# Shaping a nanobody against a recombinase catalytic domain

The starting design is a 120-residue nanobody that lies against a resolvase/invertase-type recombinase catalytic domain-containing protein, using all three CDR loops and part of its framework. Every structure and binding outcome here is a prediction, with no measured affinity behind it.

Target sequence: MTTRPTLLGYVRADALSCAEELAAATDSLVAFASAEGFTLGTVYTERDAAESAAFHALLDEVKRSDVRAVVVPTLQHLGAVGSRGAMQHLEFHQAQVWPAGAR

Starting nanobody: EVQLVESGGGLVQPGGSLTLSCAASGSISSINHMAWYRQAPGKKRELVAGISSVGIALYMDSVKGRFTISRDNAKNSVYLQMNSLRAEDTAVYYCAAWIVDPSWDVVRYWGQGTLVTVSS

Residues are numbered sequentially along each chain, not by an antibody scheme. CDR1 and CDR2 meet a target strand carrying Gln96, Val97 and Trp98. CDR3 covers target Leu75, Gln76 and Pro99, while the framework rests against target Glu36 and Phe38. Each step mutates the parent, meaning the best design so far, and is compared with it.

## Step 1: glycine 50 to tyrosine

Changing glycine 50 to tyrosine is predicted to impair binding. In the parent, this CDR2 glycine hydrogen-bonds through its backbone to target Gln96. The variant cannot be placed reliably, but a plausible inference is that so close an approach leaves no room for a ring.

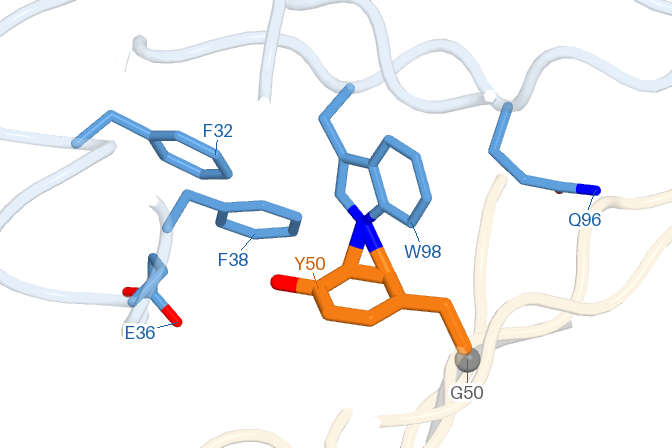
Glycine 50 to tyrosine near target Phe38, Gln96 and Trp98, with the old residue gray, the new orange and the target blue. Dashes in these pictures mark polar contacts in a single prediction; a bond that most other predictions lack is treated as absent in the text.

## Step 2: leucine 58 to threonine, serine 103 to histidine

This pair is disfavored by the calculation. Binder Leu58 lies against target Phe38 and Trp98, and the backbone of binder Ser103 bonds to target Gln76. Threonine may cover the aromatic pair poorly, though the variant's position is uncertain and either mutation could be responsible.

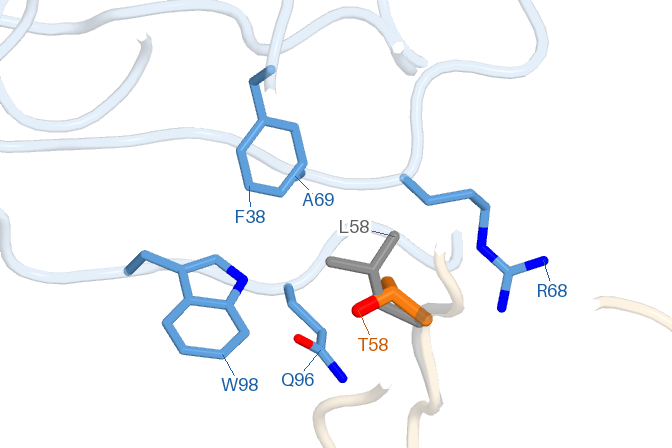
Leucine 58 to threonine, overlaid on the parent's pose, near target Phe38 and Trp98.

## Step 3: tryptophan 98 to valine, tryptophan 104 to methionine

Predicted affinity is lower with both CDR3 tryptophans replaced. Binder Trp98 meets the target's own Trp98, and binder Trp104 covers target Leu75 and Gln76. No dependable arrangement emerges for the variant, whose smaller side chains probably bury less surface.

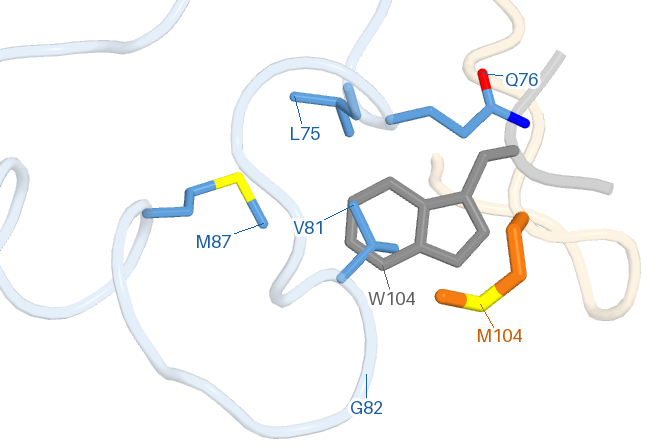
Tryptophan 104 to methionine beside target Leu75, Gln76 and Met87.

## Step 4: isoleucine 51 to phenylalanine, isoleucine 56 to arginine

Together these mutations are predicted to diminish binding. Binder Ile51 only grazes target Gln96, whereas Ile56 rests on target Glu91, Gln94 and Gln96. The new contacts are unresolved, but arginine might be repelled by nearby target Arg68.

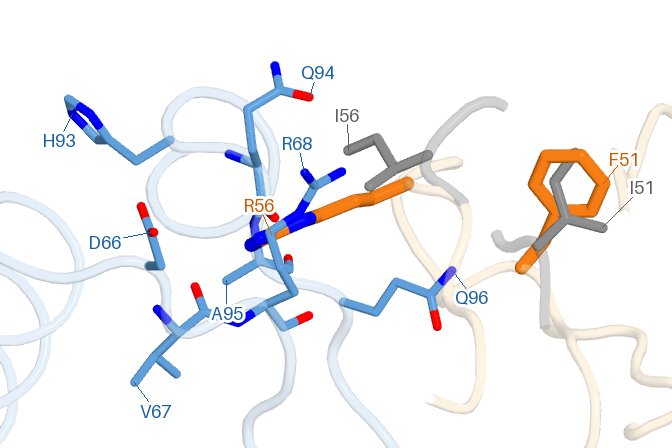
Isoleucine 56 to arginine and isoleucine 51 to phenylalanine, overlaid on the parent's pose, near target Arg68, Gln94 and Gln96.

## Step 5: valine 107 to aspartate

The calculation disfavors aspartate at this CDR3 position. Binder Val107 just brushes target Arg103, so an acid might seem a natural partner, yet the variant finds no convincing placement. The contacts do not explain the loss.

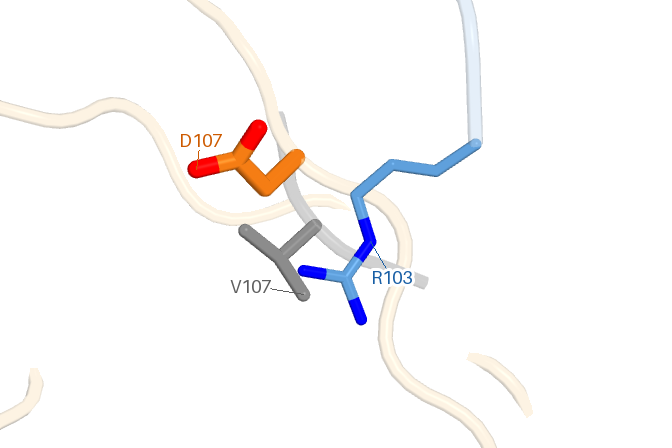
Valine 107 to aspartate beside target Arg103.

## Step 6: histidine 33 to phenylalanine, arginine 108 to valine

These two mutations lower predicted affinity. Binder His33 hydrogen-bonds to the backbone of target Val97, and binder Arg108 forms a salt bridge with target Glu36. Although the variant's geometry is uncertain, neither new side chain can supply its predecessor's polar interaction.

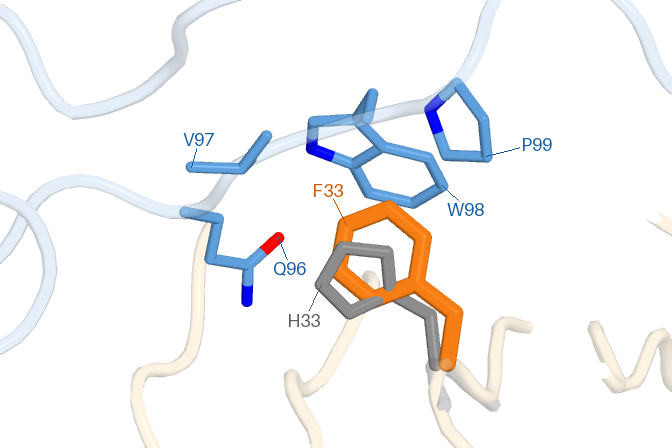
Histidine 33 to phenylalanine, overlaid on the parent's pose, against target Gln96, Val97 and Trp98.

## Step 7: serine 52 to arginine, aspartate 105 to asparagine

The combination is predicted to impair binding. Binder Ser52 lightly touches target Glu91 and Gln96, while Asp105 has no consistent partner. Arginine may crowd the target strand, but without a trustworthy model this remains conjecture.

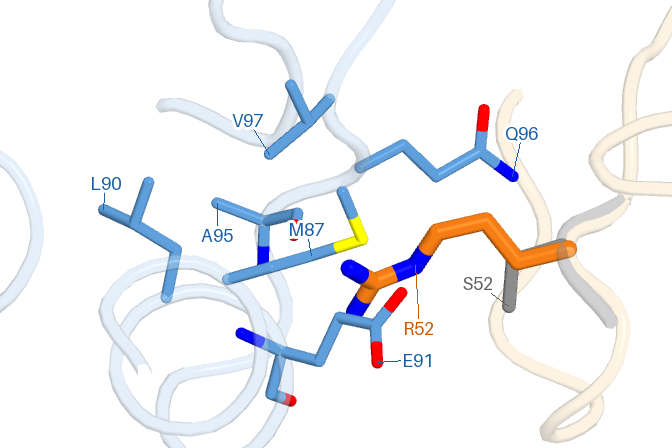
Serine 52 to arginine, overlaid on the parent's pose, near target Glu91 and Gln96.

## Step 8: histidine 33 to phenylalanine, valine 106 to glutamine

This pairing is disfavored by the calculation, so the starting design remains the parent. Binder Val106 sits among target Leu75, Pro99 and Ala102, a nonpolar patch that probably suits glutamine poorly. Phe33 again lacks a hydrogen-bonding side chain. The variant has no reliable placement, and the two effects cannot be separated.

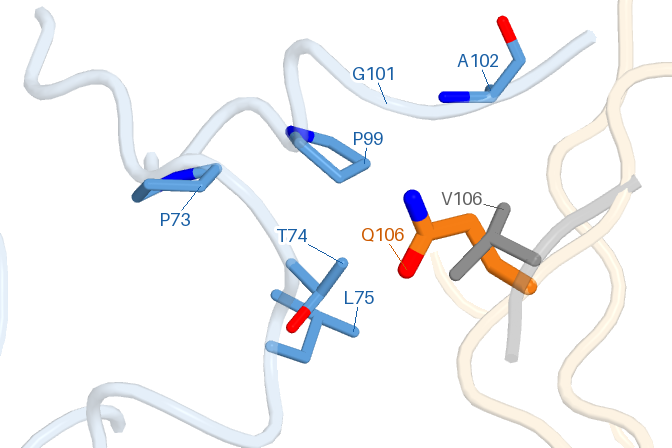
Valine 106 to glutamine among target Leu75, Pro99 and Ala102.

## Step 9: asparagine 32 to leucine, isoleucine 56 to serine

These mutations are predicted to boost binding greatly, and both are carried forward. In CDR1, Asn32 scarcely reaches target Leu75, but Leu32 nestles against target Leu75, Met87 and Pro99. Binder Val100 also gains contact with Leu75.

Binder Ser56 gives up packing against target Glu91 and Gln96, keeps its backbone bond to Gln96, and adds a hydrogen bond to the backbone of target Gln94. Fuller burial of the nonpolar patch is an attractive explanation, although neither mutation is tested alone.

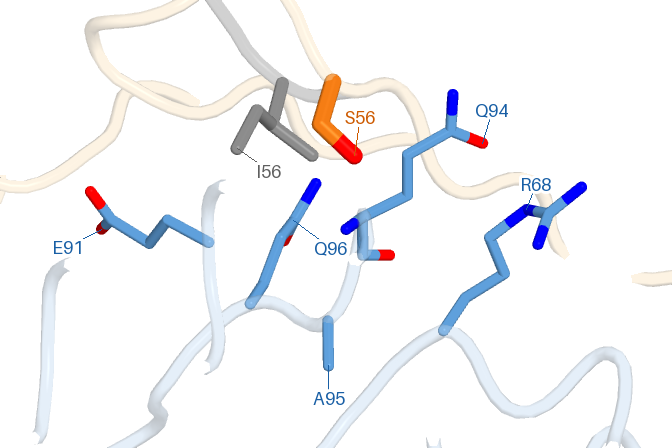
Isoleucine 56 to serine beside target Glu91, Gln94 and Gln96.

## Step 10: histidine 33 to asparagine

Predicted affinity is higher with asparagine, and this variant becomes the parent. After step 9, binder His33 leans on target Trp98 but no longer bonds to the backbone of target Val97. Asn33 trades that packing for the hydrogen bond. Since this mutation stands alone, the gain belongs to it, probably because a short amide fits the strand's edge well.

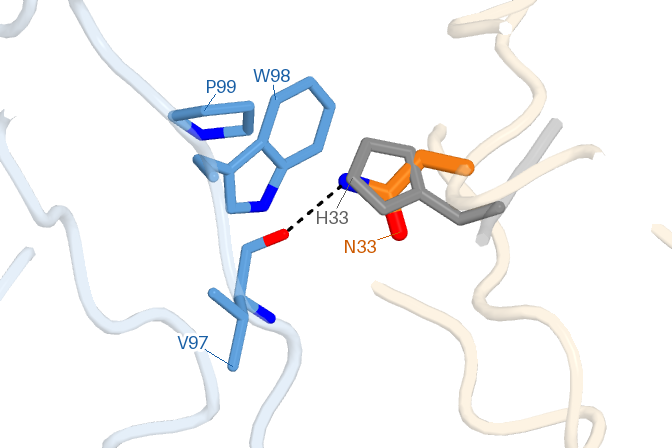
Histidine 33 to asparagine against target Val97, Trp98 and Pro99.

## Step 11: isoleucine 51 to asparagine, valine 106 to phenylalanine

The calculation strongly disfavors this pair. Binder Phe106 still meets target Leu75, Pro99 and Ala102, but the backbone bond from position 106 to target Arg103 disappears. Binder Met60 loses target Pro5 and Phe38, and binder Val100 loses Leu75, although Asn33 gains target Trp98. The larger ring may shift the nanobody. Alternatively, Asn51, as marginal a contact as isoleucine, may unsettle CDR2 from within.

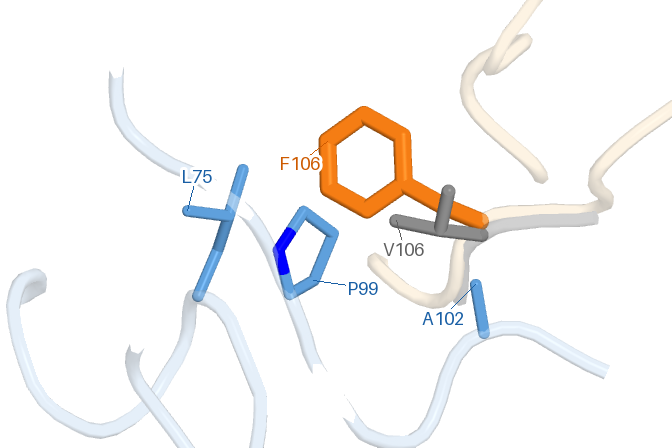
Valine 106 to phenylalanine among target Leu75, Pro99 and Ala102.

## Step 12: valine 54 to arginine, serine 56 to leucine

Predicted affinity is essentially unchanged by these mutations, and the parent stays. Binder Arg54 lies against target Glu91 as valine does, without a salt bridge. Leu56 exchanges the hydrogen bond to target Gln94 for contact with Glu91. Among other shifts, binder Asp61 gains a bond to target Thr3 while Gly50 loses its bond to target Gln96. Gains and losses appear to cancel.

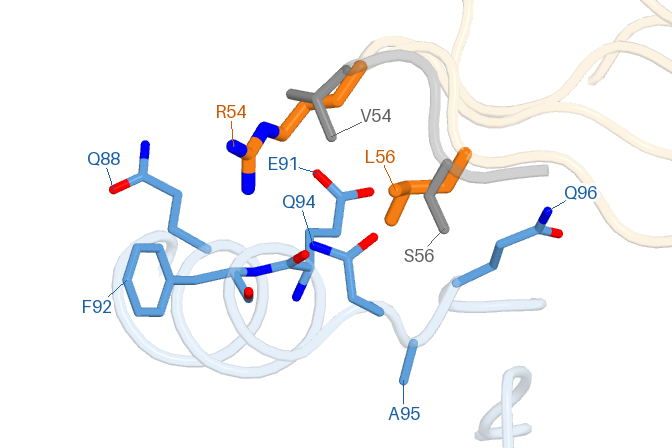
Serine 56 to leucine and valine 54 to arginine near target Glu91, Gln94 and Gln96.

## Step 13: isoleucine 51 to alanine, tyrosine 59 to asparagine

This pair is predicted to improve binding, and both mutations join the parent. Their own contacts hardly explain it: Ala51 still only skims target Gln96, and Asn59 loses tyrosine's faint touch on target Pro5.

Nearby, however, binder Ser52 settles against target Gln96, Ser53 hydrogen-bonds to target Glu91, and Asn33 gains contact with target Trp98 as binder Leu47 loses it. The smaller side chains may let CDR2 seat itself more closely.

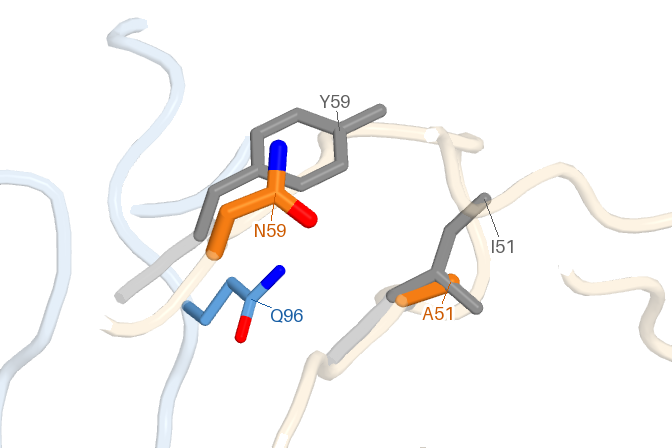
Isoleucine 51 to alanine and tyrosine 59 to asparagine, with target Gln96.

## Step 14: asparagine 33 to glutamine, serine 56 to lysine

Lengthening these two side chains lowers predicted affinity. Binder Gln33 keeps the bond to target Val97 and also reaches Gln96, while Lys56 brings a positive charge close to target Arg68. New contacts form elsewhere, but binder Ser53 loses target Glu91. Charge repulsion would also fit step 4, though both steps include a second mutation.

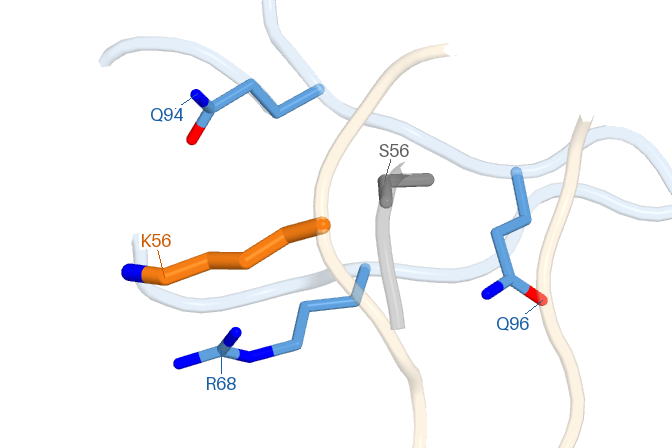
Serine 56 to lysine near target Arg68, Gln94 and Gln96.

## Step 15: serine 52 to lysine, tryptophan 104 to lysine

The two lysines are predicted to diminish binding sharply. Binder Trp104 covers target Leu75, Gln76, Leu78 and Met87, whereas Lys104 hardly reaches the first two. Lys52 adds hydrogen bonds to the backbones of target Glu91 and Ala95, but neighboring Ser53 loses its bond to Glu91. Uncovering the nonpolar patch probably costs more than the new bonds return, though Lys52 may share the blame.

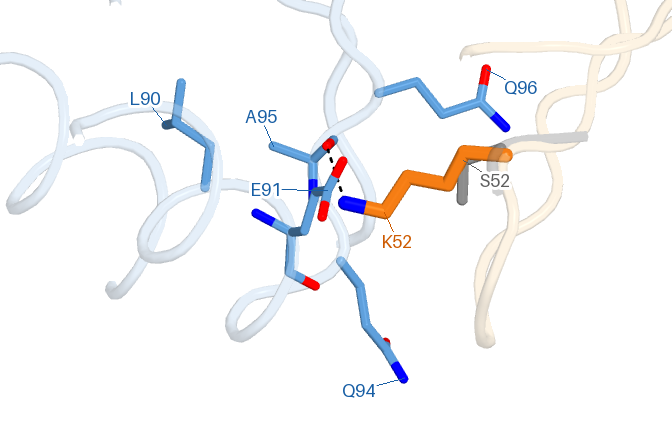
Serine 52 to lysine beside target Glu91, Ala95 and Gln96.

## Step 16: leucine 32 to isoleucine, alanine 51 to proline

These mutations are heavily disfavored by the calculation, and the variant cannot be positioned with confidence. Isoleucine branches nearer the backbone and may miss leucine's fit against target Leu75, Met87 and Pro99. Binder Ala51 makes little target contact, but proline removes its backbone NH and could distort CDR2.

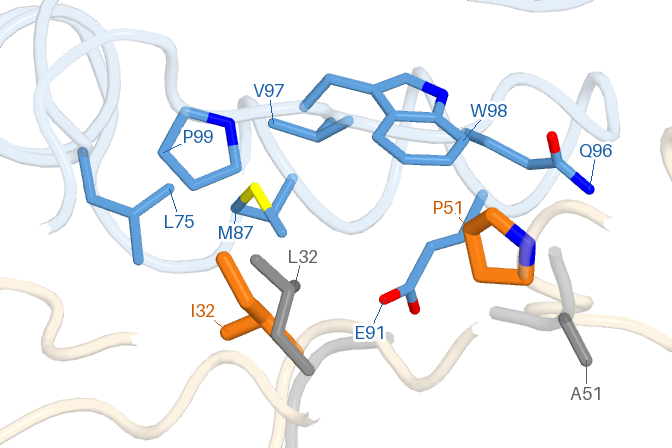
Leucine 32 to isoleucine and alanine 51 to proline near target Leu75, Met87, Gln96 and Pro99.

## The resulting design: Leu32, Asn33, Ala51, Ser56 and Asn59

The best of the series is the step 13 variant, which also carries the mutations of steps 9 and 10. Its predicted affinity is far higher than the starting design's, and its interface is modelled with confidence.

Final nanobody: EVQLVESGGGLVQPGGSLTLSCAASGSISSILNMAWYRQAPGKKRELVAGASSVGSALNMDSVKGRFTISRDNAKNSVYLQMNSLRAEDTAVYYCAAWIVDPSWDVVRYWGQGTLVTVSS

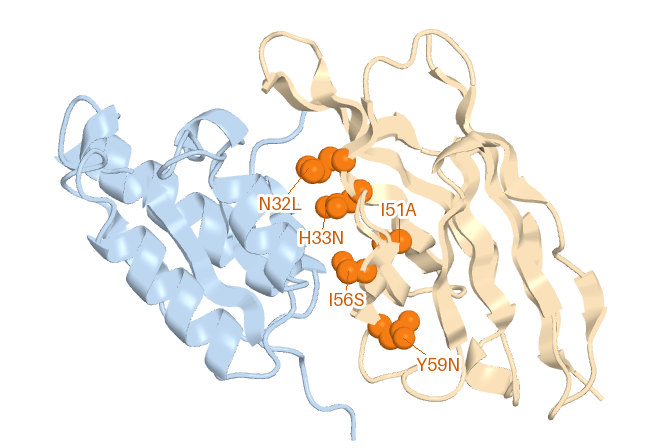
The whole final complex, with the target pale blue, the binder pale orange and side chains that differ from the start as orange spheres.

## What this target wants from a binder

The predictions favor nonpolar cover over target Leu75, Met87 and Pro99, supplied by binder Leu32, Val100, Trp104 and Val106. Binder Trp98 meets target Trp98, while binder Leu47, Leu58 and Met60 surround target Phe38.

Along the target strand, they favor compact residues that hydrogen-bond: binder Asn33 to the backbone of target Val97, and the backbones of binder Gly50 and Ser56 to target Gln96. Position 56 also appears to tolerate leucine. The target's acids take polar partners, with binder Tyr37 and Arg108 at Glu36 and binder Ser53 at Glu91.

The calculation disfavors tyrosine at binder position 50 and aspartate at 107 on their own. Paired mutations argue more tentatively against positive charges at 52 or 56, phenylalanine at 33, proline at 51, polar or bulky replacements for Val106, and removing the CDR3 tryptophans at 98 and 104.